Designing an antibody Fv against a NifU N-terminal domain protein

The target is the NIF system FeS cluster assembly NifU N-terminal domain-containing protein from the FCB group.

Target sequence: MWKYSSTLMDHFMNPRNSGQLPDPDGRSEVGSDQCGDAMTLDIQVDDRDRIVDIRFMTFGCAGAIAAASALTELARGRTLEEALTITNDQIIEYLGGMPEEKYHCSVMGHEALEGAIGDFRKKRERVRRHLEQVLENMPAQLKEDLGGEVPAVVNVHPSRVTLRSSAGDGDAAESLGRLLEGKVGRRVEVTLLR

Starting Fv, numbered sequentially along each chain: VH: QVQLQQSGPRLVRPSQTLSLTCAISGDSTSIKDYPWSWIRQSPSRGLEWLGRTFYDEFFFNYYAVSVKSRITVNPDTSRNQFTLQLNSVTPEDTALYYCARSSEDGGRGIAFGYWGQGTLVTVSS VL: QSALTQPASVSGSPGQSITISCTGTSSDVSGLSFVSWYQQHPDKAPKVLLYDVSKRPSGVSSRFSGSKSGNTASLTISGLQAEDQADYHCSSLASVGNLVFGGGTKLTVL

Here is the predicted structure of the unmutated complex.
Amino acid sequence: MWKYSSTLMDHFMNPRNSGQLPDPDGRSEVGSDQCGDAMTLDIQVDDRDRIVDIRFMTFGCAGAIAAASALTELARGRTLEEALTITNDQIIEYLGGMPEEKYHCSVMGHEALEGAIGDFRKKRERVRRHLEQVLENMPAQLKEDLGGEVPAVVNVHPSRVTLRSSAGDGDAAESLGRLLEGKVGRRVEVTLLR
Amino acid sequence: QVQLQQSGPRLVRPSQTLSLTCAISGDSTSIKDYPWSWIRQSPSRGLEWLGRTFYDEFFFNYYAVSVKSRITVNPDTSRNQFTLQLNSVTPEDTALYYCARSSEDGGRGIAFGYWGQGTLVTVSS
Amino acid sequence: QSALTQPASVSGSPGQSITISCTGTSSDVSGLSFVSWYQQHPDKAPKVLLYDVSKRPSGVSSRFSGSKSGNTASLTISGLQAEDQADYHCSSLASVGNLVFGGGTKLTVL
């Protein structure tokens, strides 16, 4: 009897989500000294923290390729937090089983996913800190229009920033958008919350 | 010390099959222990990775997109060797052909630390 | 055409440092995964200098160093010596299970 299920063989021979993203929101590169495999994983994240595209590349063994294919299928469409809960047992079950000596290959896929999400979160936190600095140094007239207080950064998303200001209005949100665009070099939609 | 010894014809006619053999010896290394690749080099295209074979329960092959419709790599455990077959050759397949093994200490199977001596294959009528 | 672009040639004088670039030029290699570098003297098989961007195999001089930034990997040779005159090739993953090489760079030591 074959040690490999028909599902595992299908994912090895026809891997889903193989390739690279041209401008990923998060990327990781991981390796396993145990099997000599190496892997790159790319994610694209929407404004709701969902993985809307995910791709992997590897020069690895059958277990590593199949596990990465399965993991990327399980992660697609999930939020970052949901994707981080995917277990090795879920990957193995998805593939219809895996020889015990190959279980370490699913660990490499999970490490790659953690790394790609971590890379995205680190980039987002860097943008957040930059925006906080820009807001702290806003023109005095704009600060006065906001009631004399610097708006708090609530959320940073790929295409939008949510700020909190008790005194701000739609004119202030537009002015903040122009300020932020001038400093970060791309269009930023601002949402003000009270 | 592992050694890769190549053999095969140096002249092949267009439309025929190019066939080369790489024999592995030294250090009791088995063809099952590492990934094994074929790589060629020409003045017009430089180095080109063509494909590899590796053992994981049985032998699997990966082939470069540019040749995958024409290439076969055949491992032979009893002789501890592997072969390259490239079908329907044209003069553009004229190149110096190498077999190679991955490095032991790194590269995750993608860096080639051991190379055969090279075989210059000319495709002409 | 090659998916990895290297300059056709570079030159330097003994004792100087030189850098050879390797740039991904298609969507399959735009992120440069697991870059390796090879030195090739005339009539010899290539010899691996670096793998995994910057790691040196045993026996390779510390004068050879590697880095990657964005879509470009770099090989730097410090303290240039006459025997460094050779061809230099980069490689990267292209897709699952596939590799590509750059076009190669001829280094001339003046």

All structures and outcomes described here come from computation, and none has been measured in an experiment.

1. The first candidate, light S33->N + light V96->N, ranks lower than the starting design, which remains the parent. In the parent, light S33 in CDR-L1 hydrogen-bonds to target Q20 and T40, while light V96 in CDR-L3 rests against target S18, F56 and I65. The candidate cannot be placed reliably, so its contacts are unknown. A polar amide may suit that largely hydrophobic patch less well than valine, but the two swaps are not separated here.

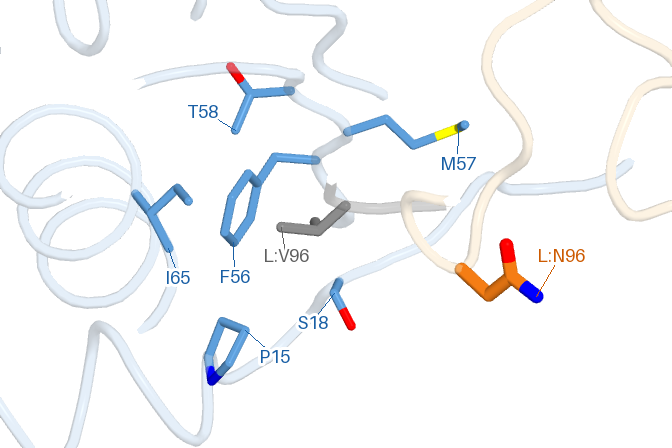
Light V96->N laid onto the parent's pose, with the old side chain gray, the new one orange and target residues, including S18, F56 and I65, blue. Here and below, any dashes link polar atoms that lie close in one sampled model; the text counts only contacts that most of the models share.

2. With heavy F58->P, the modelled interface improves, and this candidate becomes the parent. The phenylalanine in CDR-H2 lies against target W2, whereas proline makes no lasting contact. Heavy F54 also loses target C61, and heavy R108 loses target G31. These losses do not explain the gain. Proline restricts the backbone, so it may help by steadying the loop.

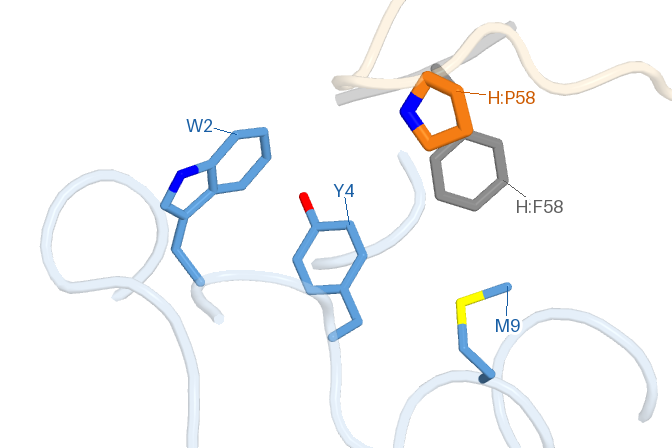
Heavy F58->P, shown with target W2, Y4 and M9.

3. Heavy D56->V is expected to reduce affinity and is not kept. This CDR-H2 aspartate hydrogen-bonds to target Y4 and the backbone of target A62, and forms a salt bridge with target K102. No trustworthy pose emerges for the candidate, but a valine side chain can supply neither charge nor hydrogen bonds, which probably accounts for the decline.

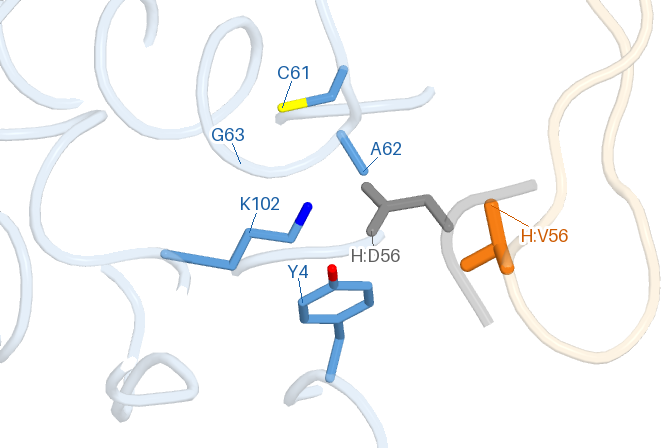
Heavy D56->V laid onto the parent's pose, near target Y4, A62 and K102.

4. Computed binding goes down with heavy F60->I + light S33->I, so the parent stands. Heavy F60 in CDR-H2 touches target M9 and F12, and isoleucine retains only the latter. Light I33 trades the serine's hydrogen bonds for nonpolar contact with target Q20, T40 and M57. Among other shifts, heavy F54 leaves target F12. Covering polar groups without bonding to them may be costly, though either swap could be responsible.

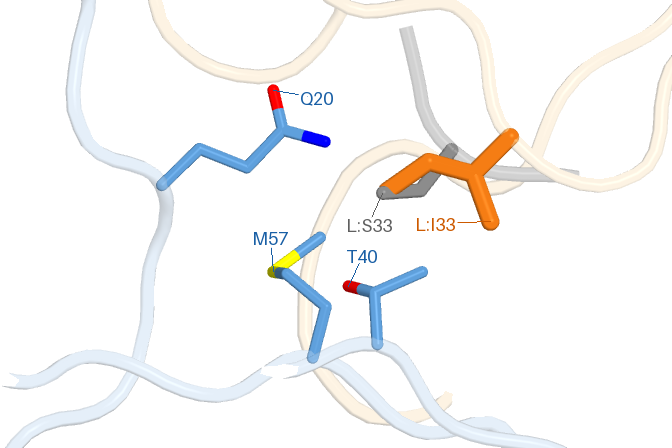
Light S33->I beside target Q20, T40 and M57.

5. Heavy E57->D + heavy G107->H ranks about level with the parent and is not adopted. In CDR-H2, heavy D57 meets target K3, where the glutamate has no stable partner. In CDR-H3, histidine only skims the region around target G36 and D37, much as glycine does. Both positions seem peripheral.

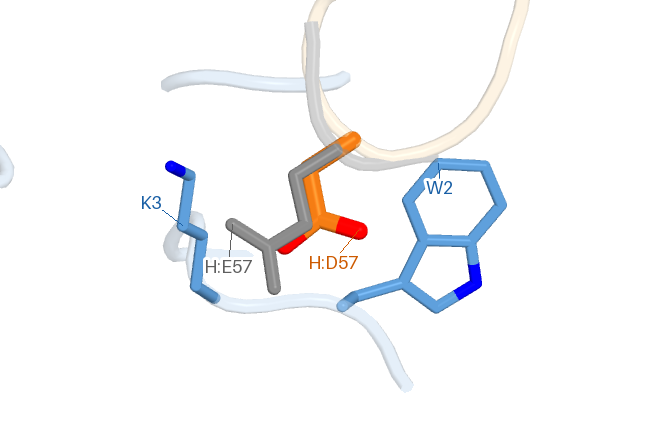
Heavy E57->D with target W2 and K3.

6. Light G97->N is favored by the calculation and is carried forward. This CDR-L3 position keeps its main-chain hydrogen bond to the backbone of target T58. The asparagine adds contact with target F59 and a hydrogen bond to the backbone of target G60, a plausible source of the gain, since an amide pairs well with exposed peptide groups. Elsewhere, heavy F54 exchanges target F12 for C61, light F34 gains target E29, and light S33 loses its bond to target Q20.

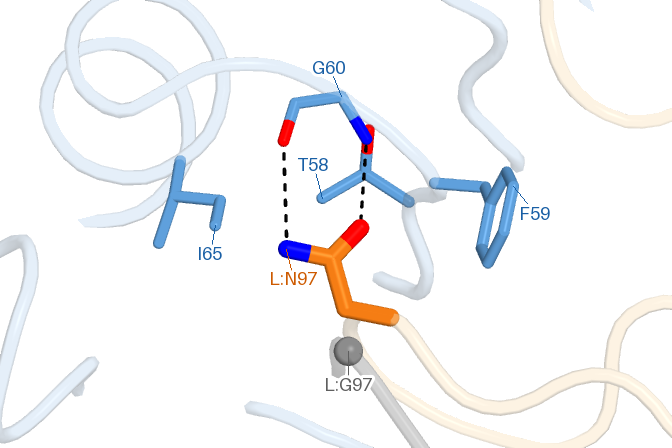
Light G97->N among target T58, F59, G60 and I65.

7. Heavy G107->Y leaves computed binding essentially unchanged, and the parent stays. Glycine has no persistent contact here, and even tyrosine only grazes target G36 and D37. A backbone hydrogen bond appears between heavy R108 and target G36, while that between light G31 and target R27 disappears. The added bulk apparently finds little to hold.

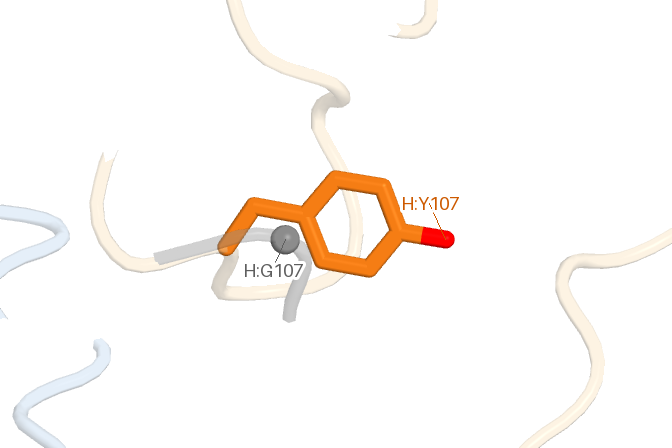
Heavy G107->Y, with no target residue near enough to be drawn.

8. The modelled interface deteriorates with light L93->F, so leucine is retained. In CDR-L3 it sits against target M57, T58 and F59. Phenylalanine keeps these neighbors and also reaches target A38, so lost contact is not the explanation. The larger, more rigid ring may fit the space awkwardly. Touching more of the target need not make a better design.

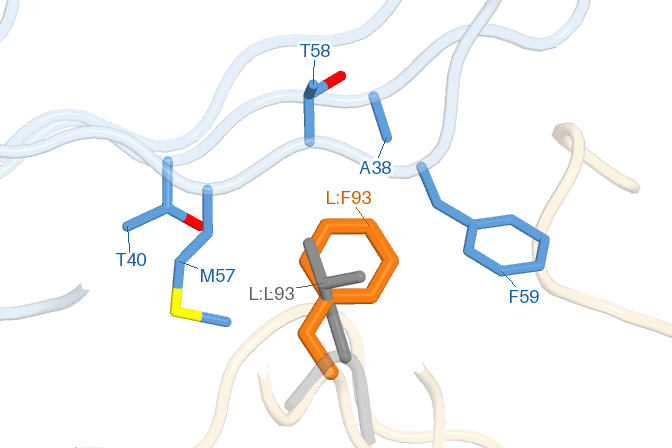
Light L93->F with target A38, T40, M57, T58 and F59.

9. Light S33->N + light L93->I is neither favored nor disfavored, and is set aside. Asparagine preserves the serine's hydrogen bond to target T40. Isoleucine holds on to target F59 but gives up M57 and T58. That light N33 is tolerated here suggests light V96->N is the costly swap in candidate 1, although the backgrounds differ.

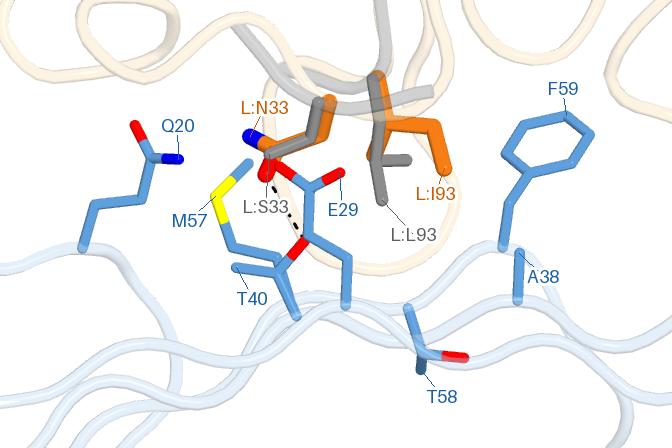
Light S33->N + light L93->I, with target residues including T40, M57, T58 and F59.

10. On its own, heavy E57->D ranks alongside the parent, which is kept. Both acids touch target K3. The shorter one avoids the like charge of target E101, and the light D28 backbone gains a hydrogen bond to target Q20. Since no benefit follows, the repulsion is probably minor.

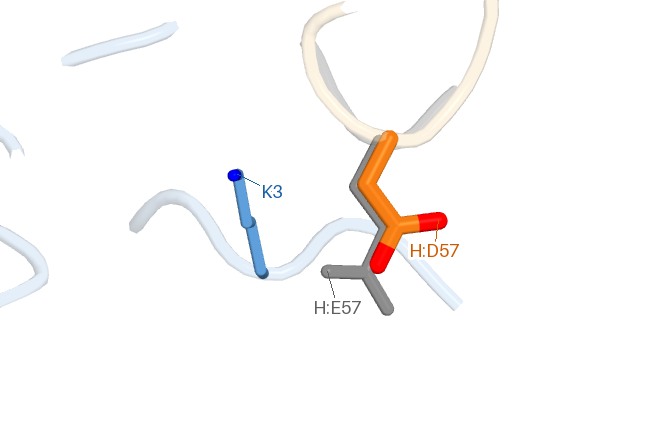
Heavy E57->D next to target K3.

11. Light S30->G is expected to leave affinity much the same and is not taken up. The CDR-L1 serine only brushes target Q20, whereas glycine bonds to it through the backbone. Light S33 also settles against target T40. Greater loop flexibility might offset these additions.

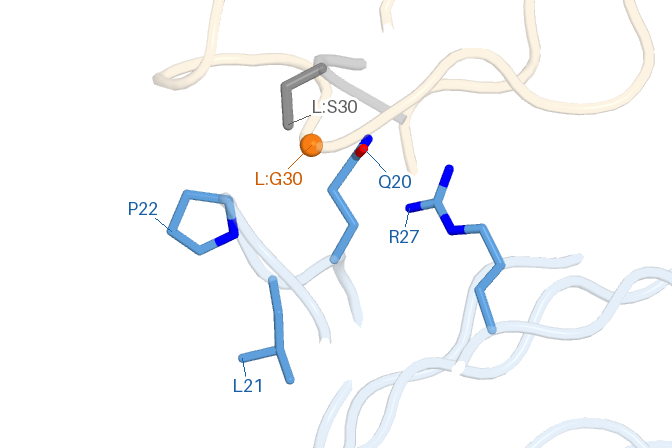
Light S30->G near target Q20, L21, P22 and R27, with the parent laid onto the new pose.

12. With heavy F60->W + light G31->V, the modelled interface is about as good as before, and the parent is unchanged. Tryptophan keeps target F12 but exchanges Y4 and A62 for M9. In CDR-L1, valine leans on target R27, and the backbone hydrogen bond at this position moves from target R27 to Q20. Light S33 loses its bond to target T40. Gains and losses may cancel.

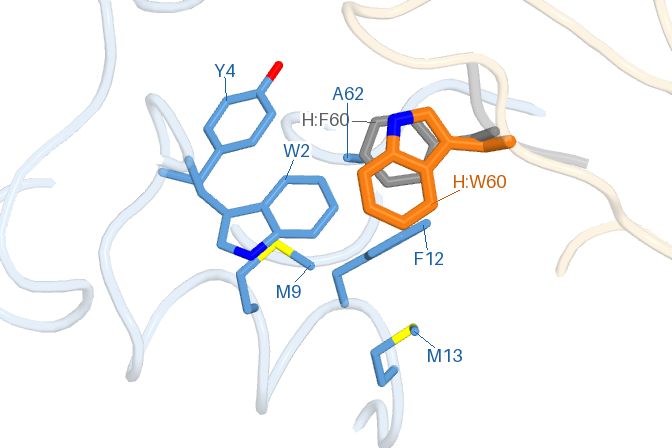
Heavy F60->W amid target residues including Y4, M9, F12 and A62.

13. Computed binding goes down sharply with light S30->D + light L99->Y, and both swaps are dropped. Light D30 lies against target P22 in place of the serine's glancing contact with target Q20. Light L99 in CDR-L3 presses on target F59, which tyrosine scarcely reaches. Disturbed hydrophobic packing around that ring is a likely cause, but the new negative charge could also contribute.

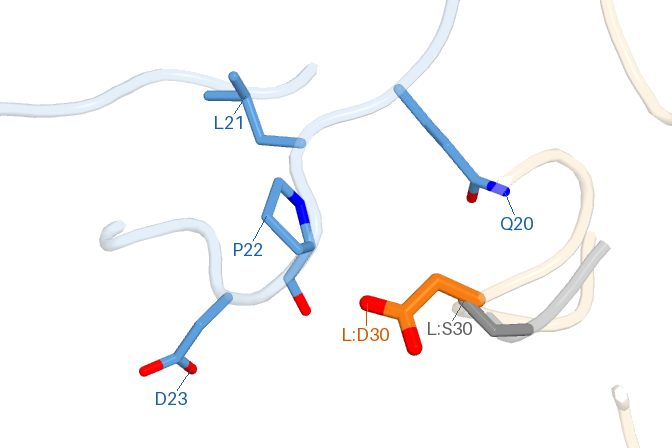
Light S30->D beside target Q20, L21, P22 and D23.

14. Heavy F60->Y + light S33->R is disfavored by the calculation and discarded. Tyrosine contacts target M9 and F12 instead of Y4, F12 and A62. Arginine keeps the hydrogen bond to target T40, bonds to target Q20 and forms a salt bridge with target D42, but it also approaches the positive target R27. Meanwhile, light G31 loses target R27 and light F34 loses target E29. Repulsion and crowding may outweigh the new bonds, though neither swap is tested alone.

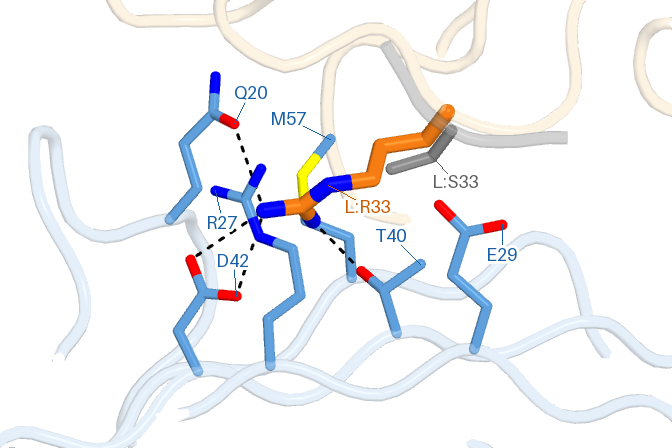
Light S33->R with target Q20, R27, E29, T40, D42 and M57.

15. Light F34->N ranks lower, so phenylalanine stays. Its ring in CDR-L1 spans target E29, V30, A38 and M39, while asparagine makes only faint contact with target E29, A38 and T40. Heavy F60 also loses target Y4. This strand surface appears to need broad nonpolar coverage that a small amide cannot give.

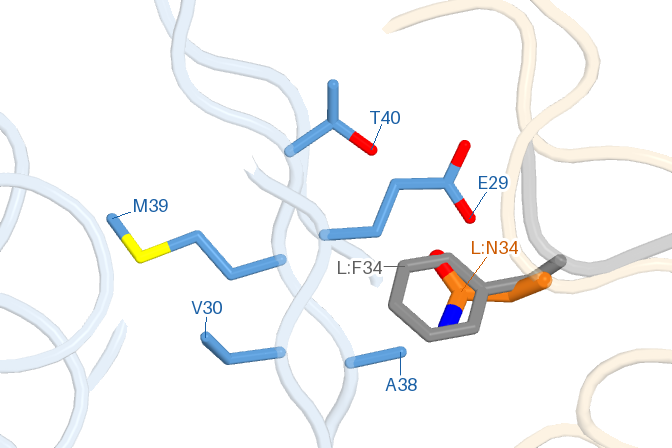
Light F34->N facing target E29, V30, A38, M39 and T40.

16. Computed binding holds roughly steady with heavy F60->S, and the parent is retained. Serine abandons the ring's contacts with target Y4, F12 and A62 and just reaches target K102. The neighbors rearrange: heavy Y62 meets target G60 and the heavy D56 backbone bonds to target K102, while hydrogen bonds from heavy R52 to target G60 and heavy D56 to target Y4 vanish. The ring seems dispensable, perhaps because its surroundings compensate.

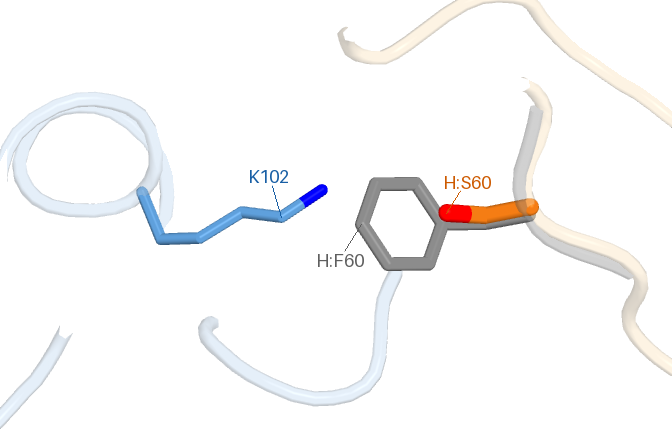
Heavy F60->S near target K102, with the parent laid onto the new pose.

17. Heavy F54->Q + heavy E104->G is expected to enhance affinity, and both swaps are kept. In CDR-H2, glutamine only grazes target C61, against which the phenylalanine rests. Heavy position 104 in CDR-H3 has no settled contact before or after. Elsewhere, heavy F112 gains target F59, heavy Y62 gains target C61, and the heavy D56 backbone bonds to target Y4. Light N97 loses target F59 and G60, and light G31 loses target R27. The benefit may come indirectly from the loops resettling, and cannot be assigned to either swap.

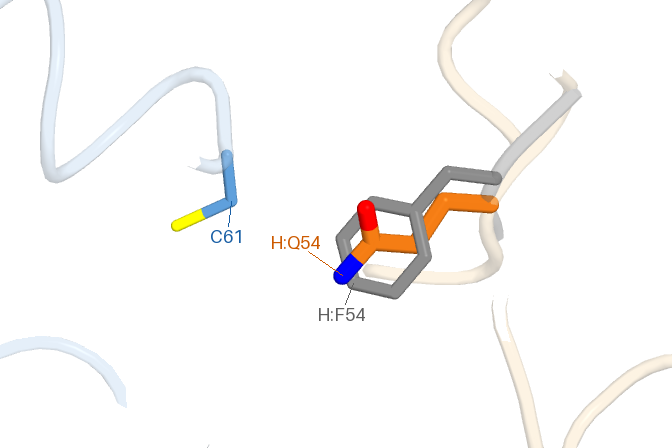
Heavy F54->Q beside target C61.

The best design is candidate 17, which carries heavy F54->Q + heavy F58->P + heavy E104->G + light G97->N. It ranks far higher than the start, and its interface is predicted with moderate confidence.

Final Fv: VH: QVQLQQSGPRLVRPSQTLSLTCAISGDSTSIKDYPWSWIRQSPSRGLEWLGRTQYDEPFFNYYAVSVKSRITVNPDTSRNQFTLQLNSVTPEDTALYYCARSSGDGGRGIAFGYWGQGTLVTVSS VL: QSALTQPASVSGSPGQSITISCTGTSSDVSGLSFVSWYQQHPDKAPKVLLYDVSKRPSGVSSRFSGSKSGNTASLTISGLQAEDQADYHCSSLASVNNLVFGGGTKLTVL

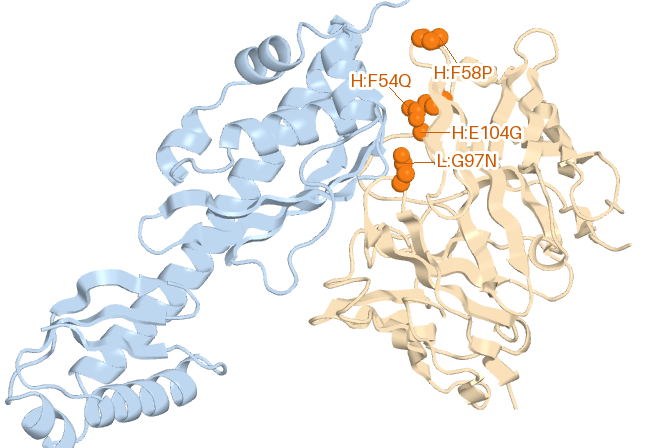
The whole final complex, with the target pale blue, the binder pale orange and side chains that differ from the start as orange spheres.

The predictions favor a binder that surrounds target F59 with hydrophobic side chains, here heavy W49, I110 and F112 and light L93 and L99, while heavy R52 bonds to the adjacent target backbone. Light 93 does best with an aliphatic residue, and light 96 and 99 probably do too, although their evidence comes from paired swaps. Single swaps support an aromatic ring at light 34, over target A38 and M39, and an aspartate at heavy 56, facing target K102.

The calculation also prefers asparagine to glycine at light 97, though only its backbone bond to target T58 persists in the final model. Light 33 seems suited to a small hydrogen-bonding residue near target T40. Proline at heavy 58, and glutamine at heavy 54 together with glycine at heavy 104, are favored despite little direct contact, which suggests that loop shape matters. Heavy 57, 60 and 107 tolerate some variation without gain.

The swaps to avoid, by these predictions, are valine at heavy 56, asparagine at light 34 and phenylalanine at light 93. Less certainly, the same goes for isoleucine or arginine at light 33 and asparagine at light 96. The most strongly disfavored change is tyrosine at light 99 combined with aspartate at light 30.